# Fitting a nanobody to the helical face of an isomerase

A helical surface that mixes acidic and nonpolar side chains poses a problem of balance. Its carboxylates give up water reluctantly unless offered a charge or a hydrogen bond in return, while its hydrocarbon patches call for a close fit. The site considered here is such a surface, on bacterial 5-carboxymethyl-2-hydroxymuconate isomerase, and the binder is a nanobody. Every structure and outcome below is computed, and none rests on a binding measurement.

Target sequence: MPHLQLDHSTTVSIKPLLELLTEEFCQIKTIDPASVKSYSRPAEHYIPGNSAPTQFIHLAVCLLEGRNPDTLQEISDRLYAIGTEYIESHAQLPVSWTLEIREMNHPTYRKSTTG

Starting nanobody: QVQLQESGGGLVQAGGSLRLSCTVSGRTDDIRALGWFRQAAGKGREFVAAMRLLGSRTYHTDSVKGRFTISKDSAKNTMYLQMNSLKPEDTAVYYCAHIDRPGNFFEEEYYDNWGQGTQVTVSS

Numbering runs sequentially along each chain and follows no antibody scheme. At the outset, the binder's CDR1 and CDR2 loops face the target's Leu20, Glu23 and Glu24, while CDR3 reaches Thr22, Cys26, Gln27 and Pro33. Each step makes one swap in the parent, meaning the best design so far.

## Step 1: R52K

Put simply, R52K is predicted to make the binder hold the target less tightly. Arg52 in CDR2 forms a salt bridge with the target's Glu24, lies against Leu20 and hydrogen-bonds to its backbone. Lysine keeps the charge but lacks the broad guanidinium group, which may matter here. The variant has no reliable modelled placement, and arginine stays.

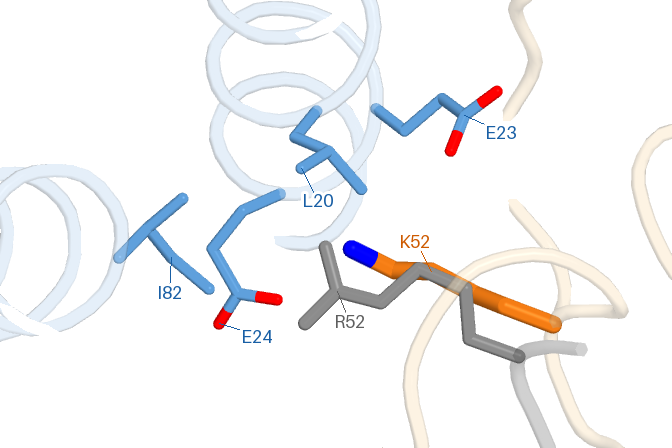
R52K near the target's Leu20, Glu23, Glu24 and Ile82, with the old side chain gray, the new one orange and target residues blue. These views use one predicted model apiece and draw its polar contacts as dashes; some don't hold up in repeat predictions, and the text doesn't count them.

## Step 2: Y110N

Against the parent, Y110N is predicted to give a poorer binder. Tyr110 in CDR3 rests on the target's Pro33, a familiar pairing of aromatic face and proline ring. Small, polar asparagine probably cannot supply that surface, though its contacts are uncertain because the complex is poorly defined. The swap is dropped.

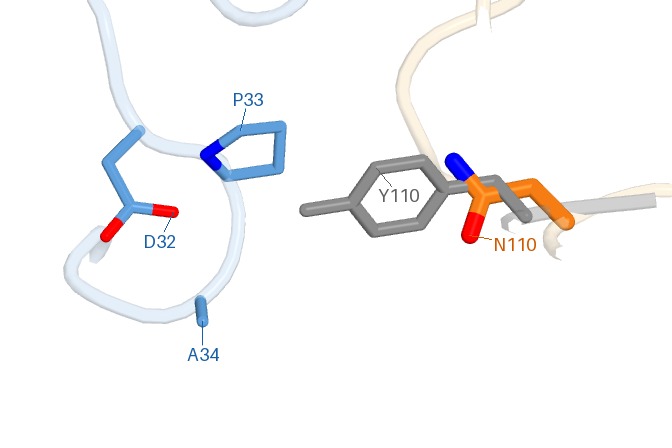
Y110N beside the target's Asp32, Pro33 and Ala34.

## Step 3: G103L

The predicted binding outlook for G103L is negative. Gly103 in CDR3 hydrogen-bonds through its backbone to the target's Gln27. A leucine side chain may crowd this close approach or disfavor the loop's shape. No dependable pose emerges, and glycine remains.

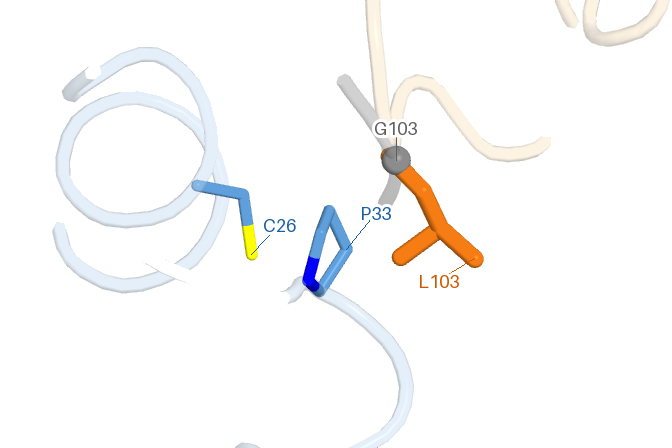
G103L near the target's Cys26 and Pro33.

## Step 4: R32S

The takeaway for R32S is that modelled binding deteriorates. Arg32 in CDR1 lies along the target's Glu23 and pairs with its charge. Serine has neither the reach nor the charge to do so, which plausibly explains why the variant finds no convincing seat. The parent stands.

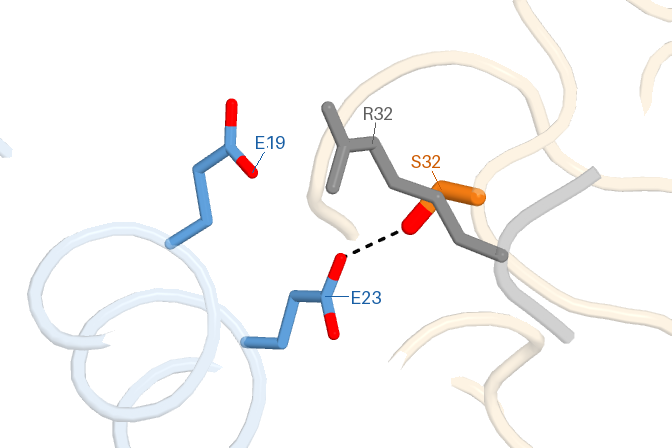
R32S opposite the target's Glu19 and Glu23.

## Step 5: Y110W

In predicted binding, the Y110W variant is improved. The binder's tryptophan keeps tyrosine's contact with the target's Pro33 and extends to Ala34, although Arg57 in CDR2 loses its salt bridge to the target's Glu24. Taken with the asparagine result, this suggests that the position rewards a broad aromatic face. The variant becomes the parent.

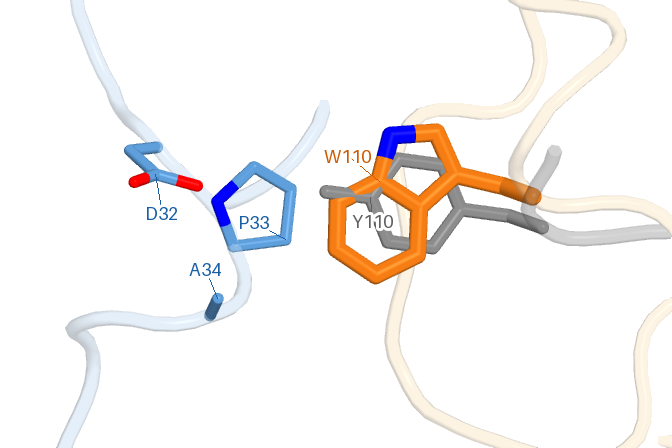
Y110W beside the target's Asp32, Pro33 and Ala34.

## Step 6: R52K

The binder bearing R52K is expected to engage the target far less tightly than the new parent does. Here Arg52 touches the target's Glu23 as well as holding Leu20 and Glu24, and the lysine variant cannot be placed with confidence. With the binder's Arg57 no longer paired to Glu24, more may depend on Arg52, which is retained.

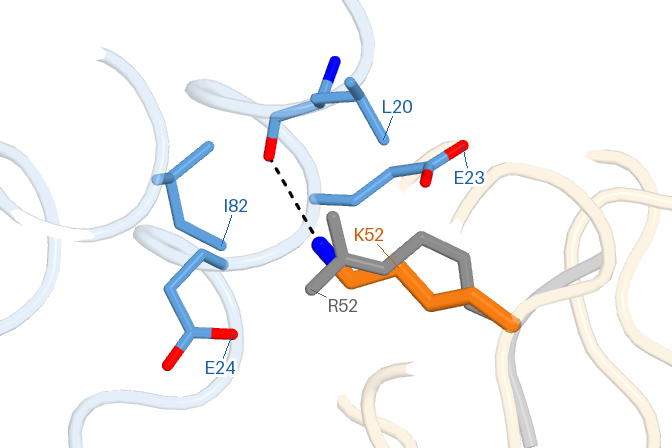
R52K among the target's Leu20, Glu23, Glu24 and Ile82.

## Step 7: L54Y

Put simply, L54Y weakens the predicted grip. Leu54 in CDR2 makes nonpolar contact with the target's Pro16 and Leu20. Tyrosine substitutes a flat ring tipped with a hydroxyl, which may fit this spot less well, but without a trustworthy pose the cause stays open. Leucine is kept.

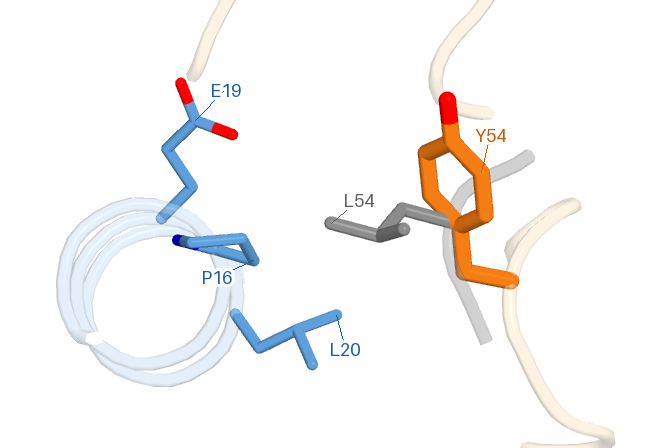
L54Y near the target's Pro16, Glu19 and Leu20.

## Step 8: N104F

Against the parent, N104F is predicted to leave a weaker binder. Asn104 in CDR3 only grazes the target's Cys26, Gln27 and Pro33, and the phenylalanine variant has no settled position. Such light contacts do not explain the loss, which could involve loop shape. The swap is discarded.

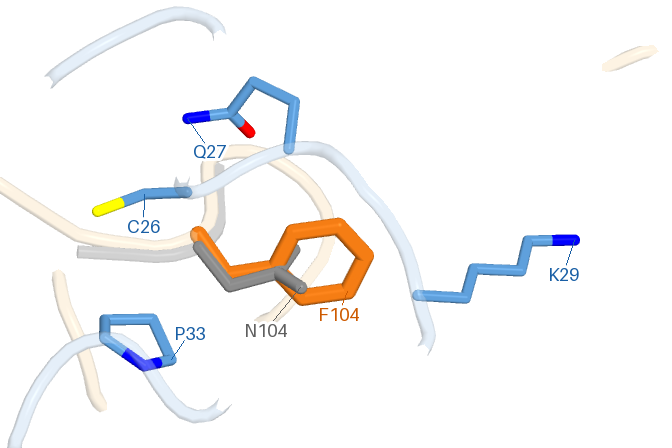
N104F near the target's Cys26, Gln27, Lys29 and Pro33.

## Step 9: R57W

The computed outlook for R57W is strongly negative. In this parent, Arg57 of CDR2 leans on the target's Ile82, with acidic Glu24 and Glu85 nearby. Tryptophan removes a flexible positive side chain and adds rigid bulk, and either change could be why no credible complex appears. Arginine stays.

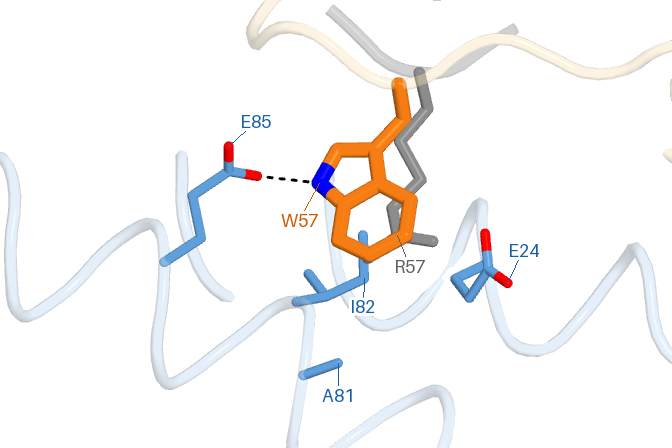
R57W among the target's Glu24, Ala81, Ile82 and Glu85.

## Step 10: R52P

For R52P, the takeaway is a steep decline in predicted binding. Proline can reproduce neither Arg52's salt bridge to the target's Glu24 nor its side-chain hydrogen bonding to Leu20, and it may distort CDR2 as well. The binding geometry is left unresolved, and the parent is unchanged.

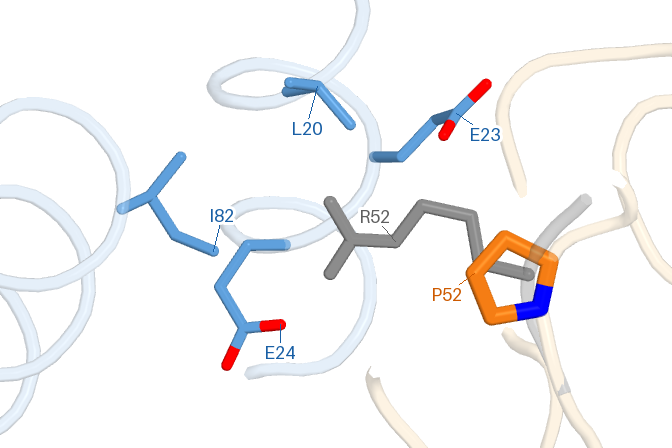
R52P laid onto the earlier design's pose, near the target's Leu20, Glu23, Glu24 and Ile82.

## Step 11: F105W

As modelled, the F105W variant is impaired in binding. Phe105 in CDR3 lies against the target's Gln27 and hydrogen-bonds to it through the backbone. The larger indole may not fit while that bond is held, although the variant's pose is too uncertain to confirm this. Phenylalanine remains.

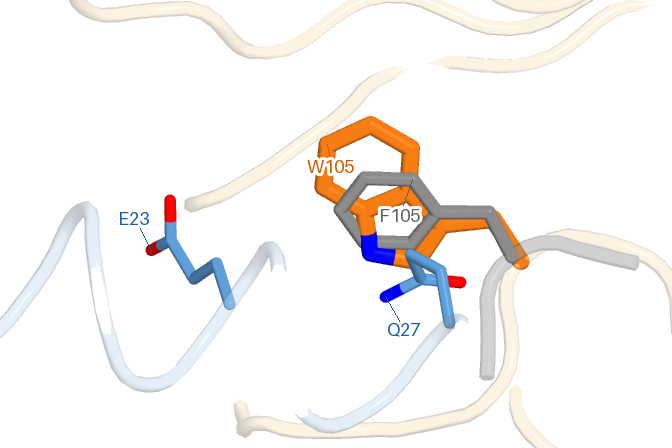
F105W beside the target's Glu23 and Gln27.

## Step 12: F105Y

The binder bearing F105Y is expected to engage the target about as tightly as the parent does. Tyrosine preserves the Gln27 contacts and adds a hydrogen bond to the target's Glu23. Elsewhere, the binder's Arg57 trades Ile82 for a salt bridge with Glu24, and Arg52 loses its bond to the Leu20 backbone. These changes may cancel, and the parent keeps Phe105.

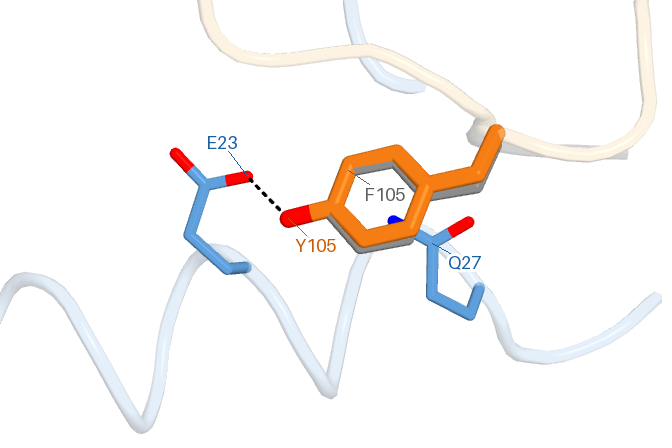
F105Y beside the target's Glu23 and Gln27.

## Step 13: P102I

Put simply, P102I is predicted to make the binder hold much more tightly. Pro102 in CDR3 merely brushes the target's Thr22, Cys26 and Pro33, whereas isoleucine settles against Glu19, Thr22 and Glu23. Even glutamates have hydrocarbon stems, and covering this surface is a likely source of the gain.

The binder's Tyr59 and Phe105 also gain contact with Glu24 and Glu23, respectively, while Arg52 loses the Leu20 backbone bond and Trp110 leaves Ala34. Ile102 joins Trp110 in the new parent.

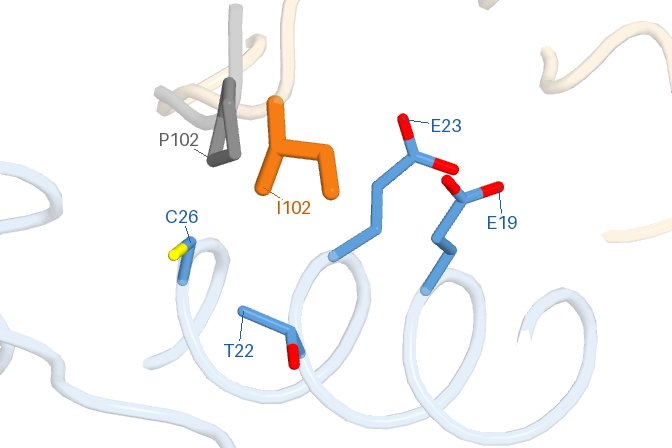
P102I against the target's Glu19, Thr22, Glu23 and Cys26.

## Step 14: R52K

Against this parent, R52K leaves predicted binding about the same. Arg52 now bridges the target's Glu23 and Glu24 and touches Leu20, while lysine pairs only with Glu23. The binder's Arg57 shifts from Glu85 to Glu24, perhaps compensating, though it also nears the like charge of the target's Arg78. Lysine's cost evidently depends on its surroundings, and with no gain the swap is set aside.

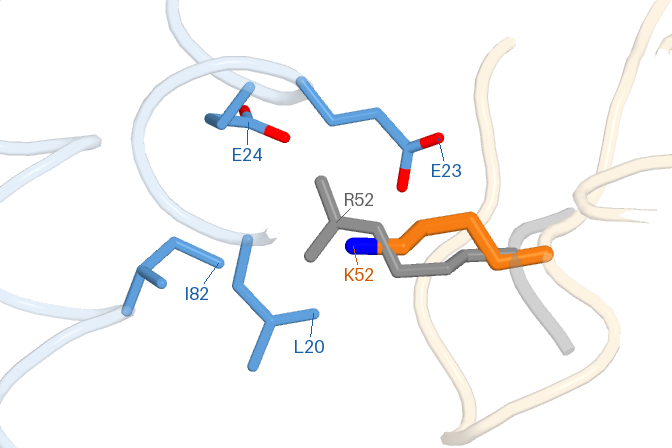
R52K near the target's Leu20, Glu23, Glu24 and Ile82.

## Step 15: Y59N

The binding outlook for Y59N is computed to be unfavorable. Tyr59 in CDR2 hydrogen-bonds to the target's Glu24 and lies against both Glu24 and Gln27. Asparagine, probably too short, makes no lasting contact. The binder's Arg52 also loses Leu20 and its Glu23 salt bridge, and new contacts elsewhere apparently fail to compensate. Tyrosine stays.

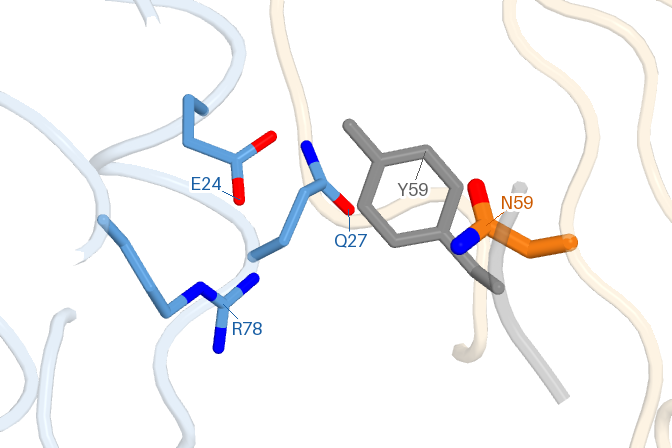
Y59N opposite the target's Glu24, Gln27 and Arg78.

## Step 16: Y59K

The takeaway for Y59K is that predicted binding falls sharply. The binder's lysine forms no salt bridge with the target's Glu24 and instead sits close to the target's Arg78. Repulsion added to the loss of tyrosine's contacts would explain why it fares worse than asparagine. Even beside a glutamate, a positive charge can be misplaced, and the swap is dropped.

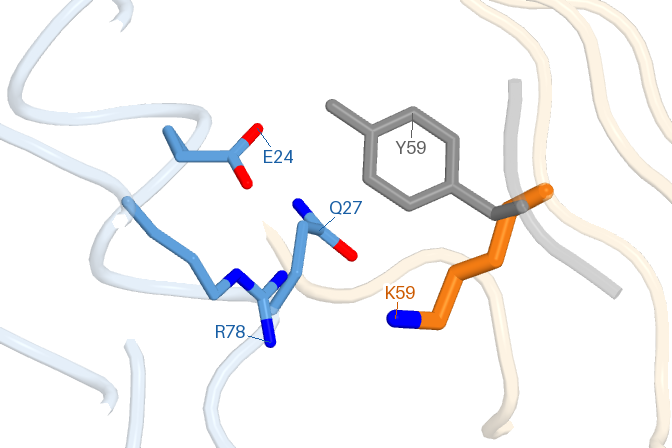
Y59K near the target's Glu24, Gln27 and Arg78.

## Step 17: L54W

Binding of the L54W variant is predicted to be improved. Leu54 touches only the target's Leu20 in this parent, while tryptophan spans from Leu20 to Glu85, Tyr86 and His90 on a neighboring helix. The binder's Ser56 gains hydrogen bonds to Glu85, Arg57 moves from Glu85 to Glu24, and Arg52 leaves Leu20.

The indole's reach probably helps. Tyrosine's earlier loss cautions against crediting aromatic character alone, though that swap was made in a parent without Ile102. Trp54 is carried forward.

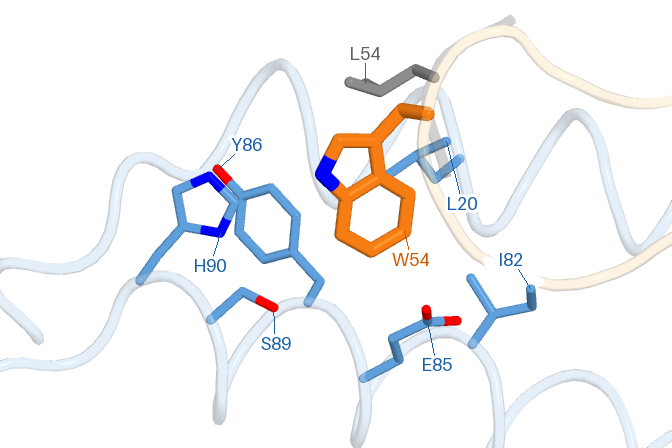
L54W among the target's Leu20, Glu85, Tyr86 and His90.

## Step 18: R52K

The binder bearing R52K is expected to engage the target less tightly than the Trp54 parent does. Arg52 forms salt bridges with the target's Glu23 and Glu24. Lysine still touches Glu23 but pairs only with Glu24, suggesting that its compact charged tip cannot span both carboxylates. Arginine is retained.

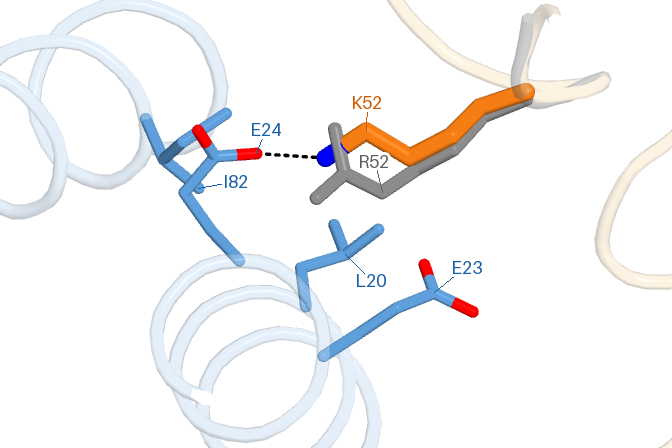
R52K beside the target's Leu20, Glu23, Glu24 and Ile82.

## The resulting design

The best design overall combines Y110W, P102I and L54W. It is predicted to bind far better than the starting nanobody, with a confidently modelled interface.

Final nanobody: QVQLQESGGGLVQAGGSLRLSCTVSGRTDDIRALGWFRQAAGKGREFVAAMRLWGSRTYHTDSVKGRFTISKDSAKNTMYLQMNSLKPEDTAVYYCAHIDRIGNFFEEEWYDNWGQGTQVTVSS

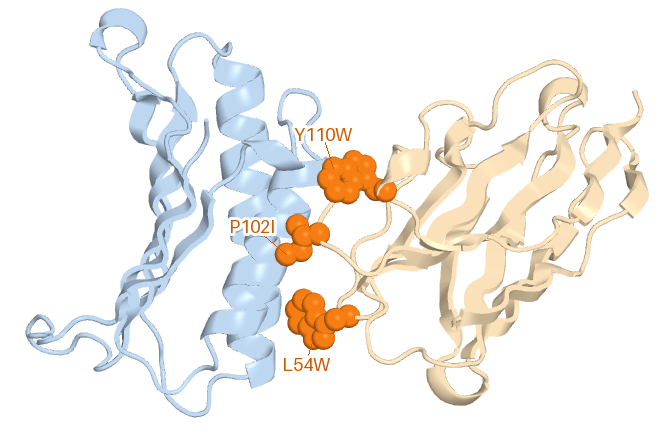
The whole final complex, with the target pale blue, the binder pale orange and side chains that differ from the start as orange spheres.

## What this target asks of a binder

The predictions favor positive charge aimed at the target's Glu19, Glu23 and Glu24, supplied by binder arginines at 32, 52 and 57. Lysine at 52 at best matches arginine. The binder's Tyr59 adds a neutral hydrogen bond to Glu24 and contact with Gln27, which is also held by the backbones of Gly103 and Phe105. Tyrosine is tolerated at 105.

Around this polar center, the models favor well-fitted nonpolar surface: isoleucine at 102 against the target's Glu19, Thr22 and Glu23, tryptophan at 110 over Pro33, and tryptophan at 54 between Leu20 and Tyr86, with the binder's Ser56 bonding to Glu85 alongside.

They disfavor small polar replacements at binder positions 32, 59 and 110, proline at 52, and lysine at 59, where it meets the target's Arg78. Added bulk needs the same care in placement, since tyrosine at 54, tryptophan at 57 or 105, leucine at 103 and phenylalanine at 104 each lower predicted binding in the parent where they are tried.